Q: What is the target, and where does the binder sit?

A: It is a class A beta-lactamase from Sulfobacillus. The site is mostly loops, bordered by a helix, and a 92-residue minibinder meets it with its first two helices. Every structure and outcome here is a computed prediction, with no laboratory measurement behind it.

Q: Here is the target sequence: MIKAEAEKRIEDIVHAFSGHISFYAEHMQTHETLTREPDRVMETASVIKLPIMAATFQYLADEHKILSEPLTLQVEDMVDGSGILQHLSPGLSLSIKDVMTLMIIVSDNTATNMILRQVGIPRVNRFIQSLGLSQTRLLKRIDFTIPGPIGLATSRELGMILTQLYHRTLVNKDASDIMWDILCRQQYNTIMTRHLPYEWITEEDNNPPKVQIGSKSGSLEGIRNDVGIITTPWGDYVLAILSEHSRDLRFHIDNEALVILPQLSRIIFDYFSPEQPS

And the starting binder: MTKVDRLRKWMSYASAGFKSEEGKKLRLEVFRIIDEAEELKNKNGGKLTKKQIDEALNKVLAKFEKYAKKYGGSFEEALKEYKEFVKELKKL

Co-folded model of the target and the binder:
Amino acid sequence: MIKAEAEKRIEDIVHAFSGHISFYAEHMQTHETLTREPDRVMETASVIKLPIMAATFQYLADEHKILSEPLTLQVEDMVDGSGILQHLSPGLSLSIKDVMTLMIIVSDNTATNMILRQVGIPRVNRFIQSLGLSQTRLLKRIDFTIPGPIGLATSRELGMILTQLYHRTLVNKDASDIMWDILCRQQYNTIMTRHLPYEWITEEDNNPPKVQIGSKSGSLEGIRNDVGIITTPWGDYVLAILSEHSRDLRFHIDNEALVILPQLSRIIFDYFSPEQPS
Amino acid sequence: MTKVDRLRKWMSYASAGFKSEEGKKLRLEVFRIIDEAEELKNKNGGKLTKKQIDEALNKVLAKFEKYAKKYGGSFEEALKEYKEFVKELKKL
């Protein structure tokens, strides 16, 4: 598929969507990009948890702490929405690695507040600024009684975080390897992966999948986001998709964004992987 | 709940409807000031002096004044709301 064909198919998808779509895609070997409004500042929903995880690794390094550092679940951490920790007992002790794992793989909001109690919003934002990101910022803890965004970003700046992770320069090599492993354990596979070829993303006969995806999603009323790294035998790429103002406000598998954005992901996969078997 | 926490909460409410590029920029600039104040609080064992709080509030005021002067309209209204918030905060 040539770039003009990919852009035409993407334009048709964007035209059919009732809200606004922004994305940044970059091939890691050729550095070719495919973008739409990559500098538009948009609400992150839970994709802000990606830079929160990275900032937490930087915190551990700066404070000479290790991944087994215990965090205790407290009532003040508990918040509704995604995750499991809000349903467990105060006093439960988990390693900071396990709390970060829950924050990422099931988007656990209580785990996120536990991390932010330990690390602090200013330290997260100082880390984000140290990456050269001026449009990305964590604004508040997760508290649904307070209106306004938890975080802001651009698809370009999320792509820059993912690129540093791909090259193992996000914080350091060991931290990047662990963050990649955590992202690959993602349980929310409704956008980035939904339309990718099944035979390539599944394990077969004890062989790892030929296509691996490490990702973080975000969902709020009218907002559906997904950002990740996709590795293939035919080339590796980063993809950050942000969407907002969809007129479909349902939290339902048939939400407009969950129908349309997987098609966008598939077009980009097909464009960056032209030598894949059909 | 500290005065820095109240300022962050207020700014989250006040900026929820900021949709213009200028409004989004003002939001980011003000939250940077709030982060600096929170970091100072954390280094000082969870407290700021009245002077340190007033300095943070004055830095935020300067940002609202700059945008109100340059752009007018809704920014003038936001400036008035901020001044009222500061008045109420200082009663605590």
């Amino acid at each position: 598929m040539i770039k003009a064909e990919a852009e035409k198919r993407i334009e048709d998808i964007v035209h059919a969507f009732s809200g606004h779509i922004s994305f940044y895609a970059e091939h890691m070997q050729t550095h070719e990009t495919l973008t739409r409004e990559p500098d538009r500042v948009m609400e992150t929903a839970s994709v802000i948890k990606l830079p929160i995880m990275a900032a937490t690794f930087q915190y551990l390094a700066d404070e000479h702490k290790i991944l087994s550092e215990p965090l205790t679940l407290q009532v003040e951490d508990m918040v509704d929405g995604s995750g499991i920790l809000q349903h467990l007992s105060p006093g439960l002790s988990l390693s900071i690695k396990d709390v970060m794992t829950l924050m990422i793989i099931v988007s656990d909001n209580t785990a996120t507040n536990m991390i932010l109690r330990q690390v602090g919003i200013p330290r997260v934002n100082r880390f984000i600024q140290s990456l050269g990101l001026s449009q990305t910022r964590l604004l508040k803890r997760i508290d649904f009684t307070i209106p306004g965004p938890i975080g802001l970003a651009t698809s370009r700046e999320l792509g820059m975080i993912l690129t540093q992770l791909y090259h193992r320069t996000l914080v350091n090599k060991d931290a990047s390897d662990i963050m990649w492993d955590i992202l690959c354990r993602q349980q929310y596979n409704t956008i980035m992966t939904r339309h990718l070829p099944y035979e390539w993303i599944t394990e077969e006969d004890n062989n790892p999948p030929k296509v691996q995806i490490g990702s973080k999603s975000g969902s709020l009323e009218g907002i559906r986001n997904d950002v990740g790294i996709i590795t293939t035998p035919w080339g590796d790429y980063v993809l950050a998709i942000l969407s907002e103002h969809s007129r479909d406000l349902r939290f339902h598998i048939d939400n407009e964004a969950l129908v349309i954005l997987p098609q966008l992901s598939r077009i980009i996969f097909d464009y960056f992987s032209p030598e894949q078997p059909s | 709940m500290t005065k820095v926490d109240r300022l962050r909460k207020w700014m989250s409410y006040a900026s929820a409807g900021f949709k213009s590029e200028e409004g989004k920029k003002l939001r980011l600039e003000v939250f940077r000031i709030i982060d600096e104040a929170e970091e100072l609080k954390n280094k000082n064992g969870g407290k700021l002096t009245k002077k340190q709080i007033d300095e943070a509030l004055n830095k935020v005021l300067a940002k609202f004044e700059k945008y109100a002067k340059k752009y007018g309209g809704s920014f003038e209204e936001a400036l008035k709301e901020y001044k009222e918030f500061v008045k109420e905060l200082k009663k605590l």

What does F31->L, in binder helix 2, do?

A: Predicted affinity is lower. F31 rests against target L139, whereas the leucine variant cannot be placed reliably. The larger aromatic ring may be needed to reach that hydrophobic patch. The start remains the working design, which changes only when a step improves on it.

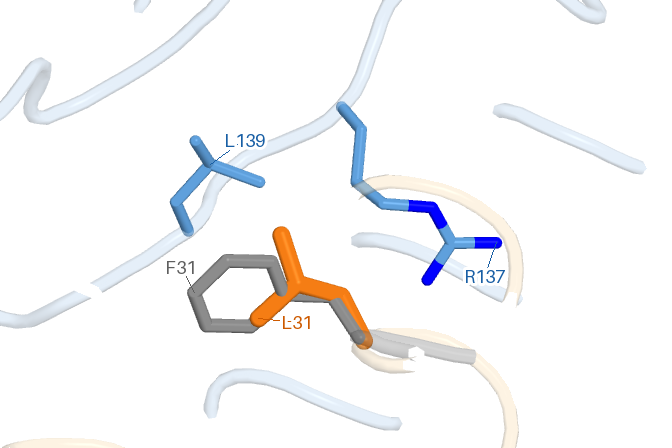
F31->L is overlaid on the earlier pose, with the old side chain gray, the new one orange and target R137 and L139 blue. Dashes in these pictures mark polar contacts in a single prediction; the text counts only contacts that most of the models share.

Q: And E38->F, further along that helix?

A: The variant is predicted to bind worse. E38 lies against target P122. With phenylalanine the binding pose is uncertain, so contacts cannot explain the loss.

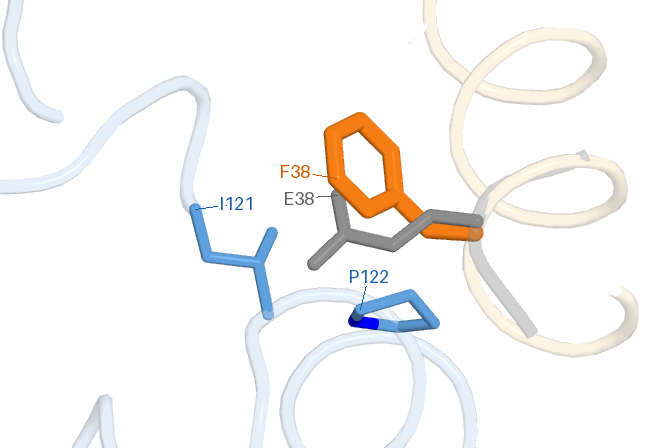
E38->F is laid onto the earlier pose beside target I121 and P122.

Q: What about Y13->R, in helix 1?

A: Predicted affinity is far higher, and R13 enters the working design. Tyrosine touches target I146 and P147 and hydrogen-bonds to the T145 backbone. Arginine keeps the P147 contact, while binder S12 gains a hydrogen bond to that proline's backbone. Perhaps the flexible side chain lets the helix settle better against this loop.

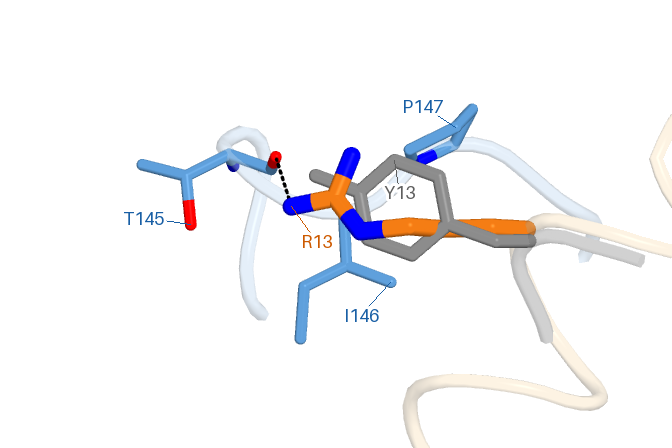
Y13->R is shown with target T145, I146 and P147.

Q: How does R32->E, in helix 2, fare?

A: By the model, it is more likely to bind, so the edit is kept. Both side chains lie against target R137, but arginine puts two positive charges together. Glutamate probably helps by removing that repulsion.

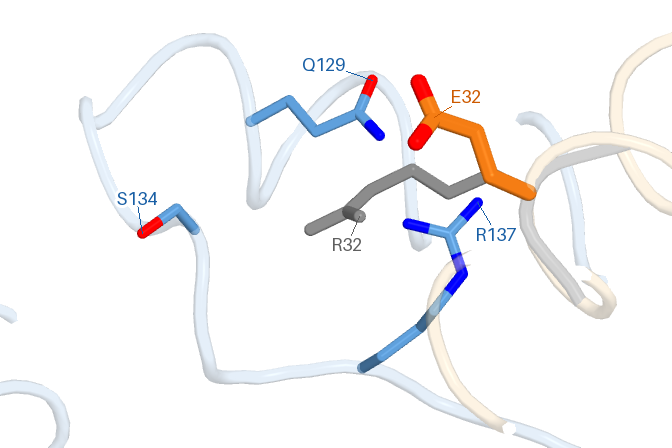
R32->E appears near target Q129, S134 and R137.

Q: What happens with E38->Q?

A: The design is predicted to bind far worse. Glutamate touches target P122, but glutamine leaves no dependable pose to inspect. Both replacements here remove a negative charge, which may matter, though a proline contact does not show why.

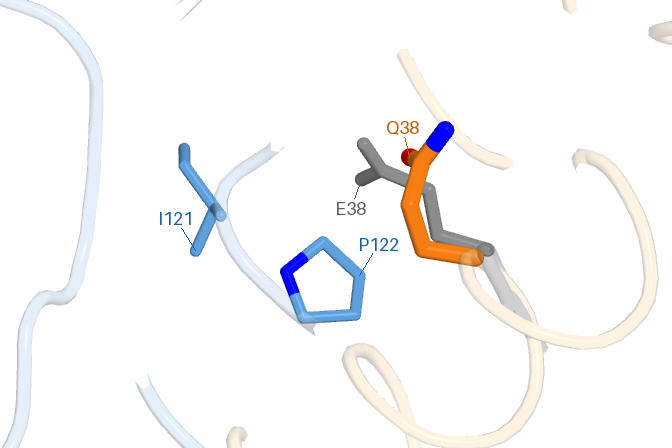
E38->Q is superimposed on the earlier pose near target I121 and P122.

Q: And R27->Q, also in helix 2?

A: This step gives much higher predicted affinity, and Q27 joins R13 and E32 in the working design. Either residue touches target L152, so the visible changes lie elsewhere. Binder E21 gains a salt bridge to target R40, though it also nears the like-charged target E37, and binder K24 hydrogen-bonds to the backbone of target V41. Helix 1 gives up hydrogen bonds to the backbone of target T145 and P147. A shorter side chain without the positive charge may let helix 2 seat better.

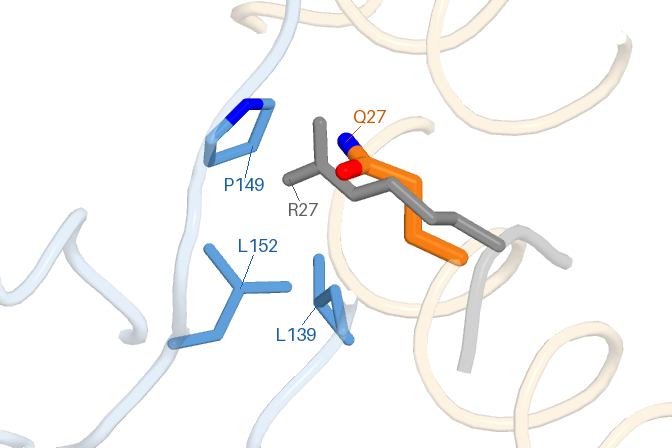
R27->Q is drawn with target L139, P149 and L152.

Q: What does D35->E, in the same helix, do?

A: It makes binding far less likely, by the model. Aspartate touches target P122, hydrogen-bonds to target N125 and forms a salt bridge with target R137. Glutamate keeps these, but binder E38 loses its contact with P122. The extra length may nudge the helix out of position.

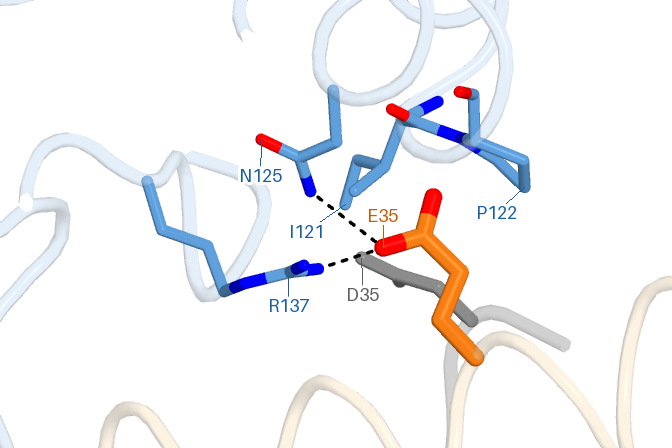
D35->E is shown among target I121, P122, N125 and R137.

Q: How about R8->K, in helix 1?

A: Predicted affinity is much lower. Arginine lies against target I121 and hydrogen-bonds to the backbone of target L139, while lysine only grazes them. Positive charge alone seems insufficient without arginine's reach and hydrogen-bonding guanidinium group.

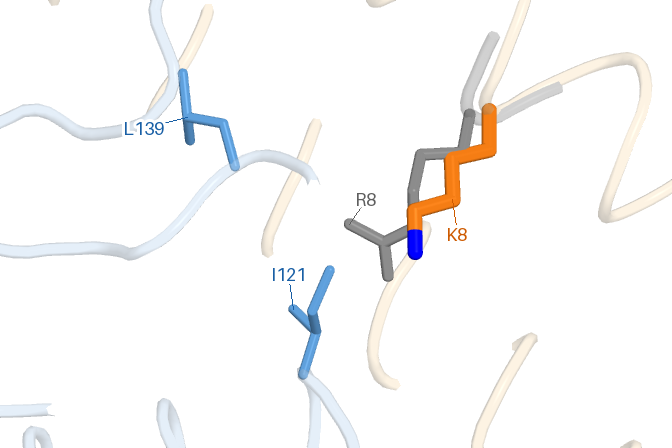
R8->K appears beside target I121 and L139.

Q: And D35->V?

A: The model has it binding far worse. Valine cannot make aspartate's polar bonds to target N125 and R137, and finds no stable contact of its own. Binder R8, K9 and R13 also lose packing, which new contacts elsewhere apparently fail to offset.

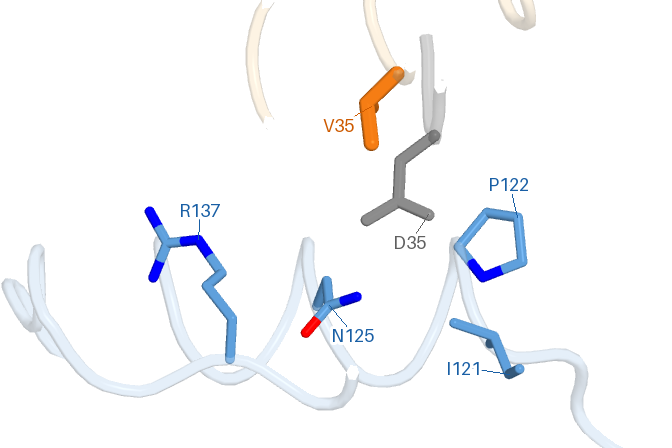
D35->V is drawn with target I121, P122, N125 and R137.

Q: What comes of S12->I, in helix 1?

A: Much lower predicted affinity. Serine only brushes the target loop around L139, K140 and I146. Isoleucine presses against K140, while binder R8 loses its hold on target I121 and L139, and binder K9 leaves target I146. The added bulk may prop the helix away.

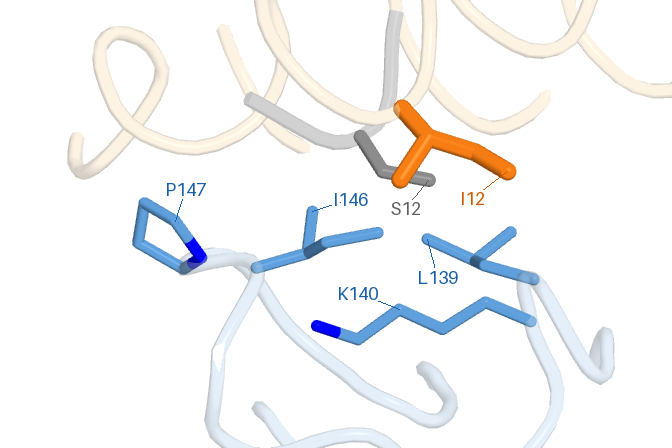
S12->I is shown against target L139, K140, I146 and P147.

Q: What about F31->Y?

A: Predicted affinity is essentially unchanged, and the working design keeps F31. Both rings rest on target L139, consistent with an aromatic preference here. Binder S12 gains hydrogen bonds to target K140 and the P147 backbone, without evident benefit.

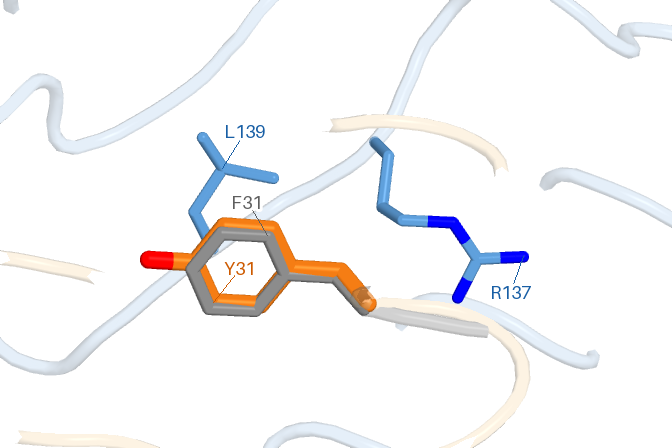
F31->Y appears next to target R137 and L139.

Q: And S12->D?

A: That variant is far less likely to bind, by the model. Aspartate leans on target I146, which serine only skims, and binder R8 and K9 again lose packing. Even a modest increase in size may be too much, although the new charge could also contribute.

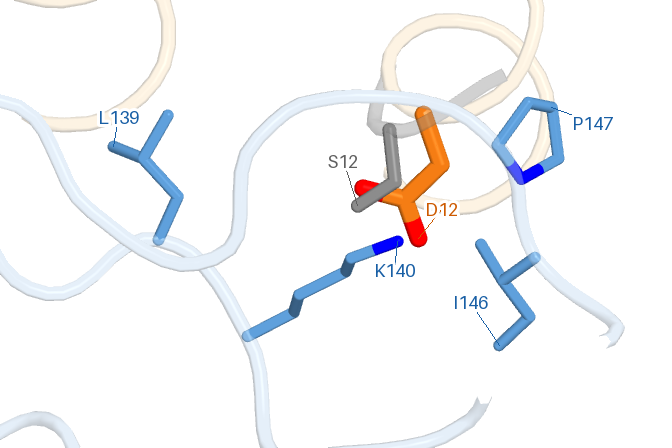
S12->D is drawn beside target L139, K140, I146 and P147.

Q: How does S12->L compare with the working design?

A: It is predicted to bind much worse. Leucine contacts target L139, K140 and I146 more fully than serine does, yet binder R8 comes off target I121. Every replacement at position 12 shares that loss, suggesting that filling this space disturbs a more valuable neighbor.

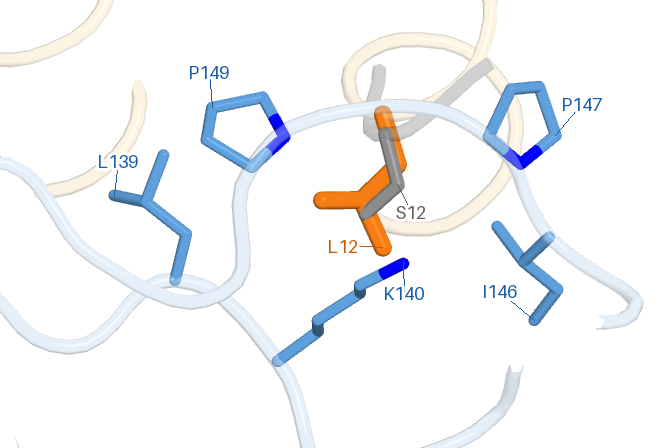
S12->L is shown with target L139, K140, I146, P147 and P149.

Q: What does Q27->D do?

A: Modelled binding stays about level, so Q27 remains. Glutamine rests on target L152, whereas aspartate hardly reaches it or target P149. That packing seems dispensable, and the earlier gain here may owe more to removing arginine than to adding glutamine.

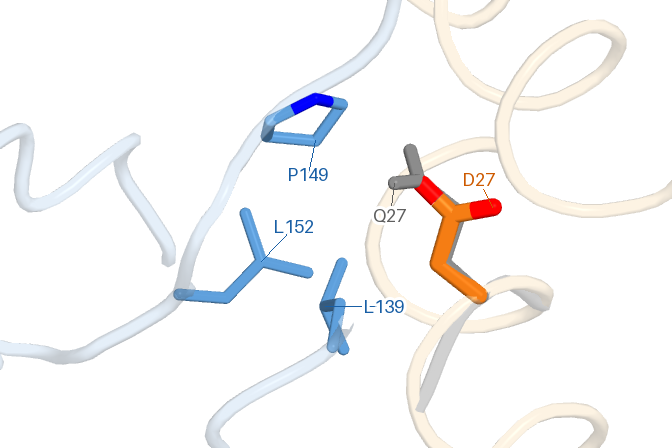
Q27->D appears near target L139, P149 and L152.

Q: And its neighbor, L28->N?

A: Predicted affinity is far lower. Leucine nestles among target V41, Q135 and L152. Asparagine instead hydrogen-bonds to target R137 and the S134 backbone, and binder K24 loses contact with target L152. Polar bonds seem a poor exchange for covering this largely hydrophobic patch.

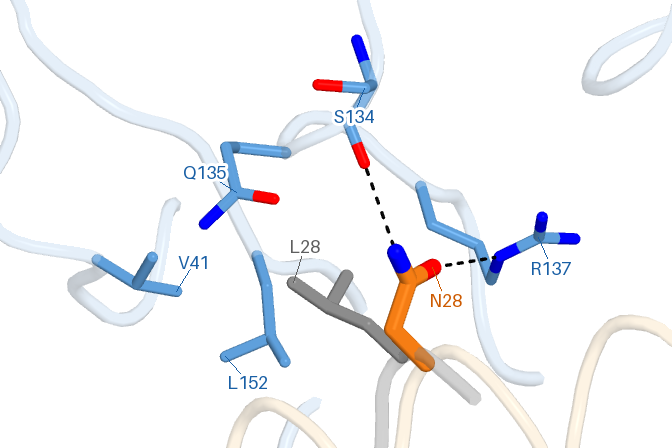
L28->N is drawn among target V41, S134, Q135, R137 and L152.

Q: What about K24->W, a helical turn earlier?

A: By the model, binding is much less likely. Tryptophan retains lysine's contacts with target V41 and L152 and adds packing on target E43 and P149, but forfeits the salt bridge to target E244. Binder E21 also loses its bridge to target R40. These charge pairs may be worth more than the extra surface.

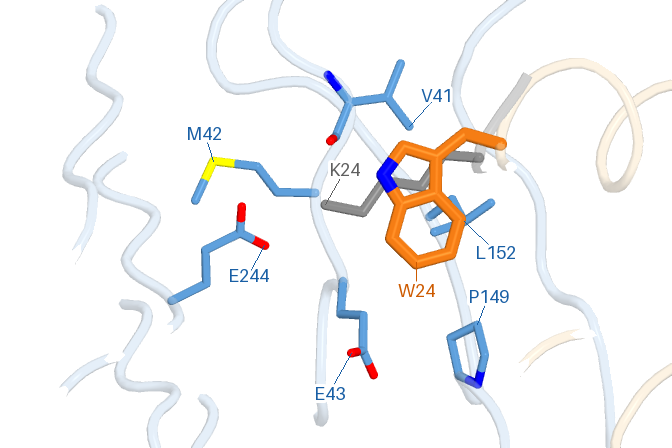
K24->W is shown with target V41, E43, P149, L152 and E244.

Q: Which design comes out best overall?

A: The one carrying Y13->R, R32->E and R27->Q. It is predicted to bind far better than the start, and its interface is modelled with confidence.

Its sequence is: MTKVDRLRKWMSRASAGFKSEEGKKLQLEVFEIIDEAEELKNKNGGKLTKKQIDEALNKVLAKFEKYAKKYGGSFEEALKEYKEFVKELKKL

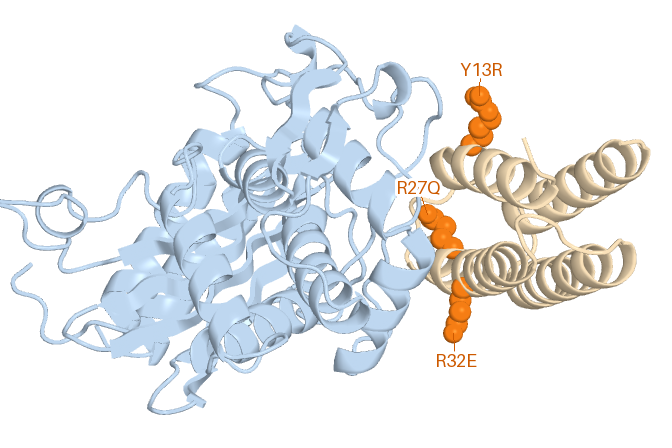
The final complex shows the target in pale blue and the binder in pale orange, with side chains that differ from the start as orange spheres.

Q: So what does this target want from a binder?

A: On helix 1, the predictions favor arginine at position 8 to reach target I121 and the L139 backbone, a small serine at 12, and arginine over tyrosine at 13, beside target I146 and P147.

On helix 2, they favor leucine at 28 against target V41 and L152, and an aromatic ring at 31 on target L139. Around these hydrophobic contacts, charges should complement the target: lysine at 24 for target E244, and glutamate at 32 with the shorter aspartate at 35 for target R137. Position 38 does best with glutamate, while 27 accepts glutamine or aspartate.

The predictions argue against arginine at 27 or 32, larger residues at 12, and trading a salt bridge for bulk. Even conservative edits at 8, 35 and 38 carry a large predicted cost.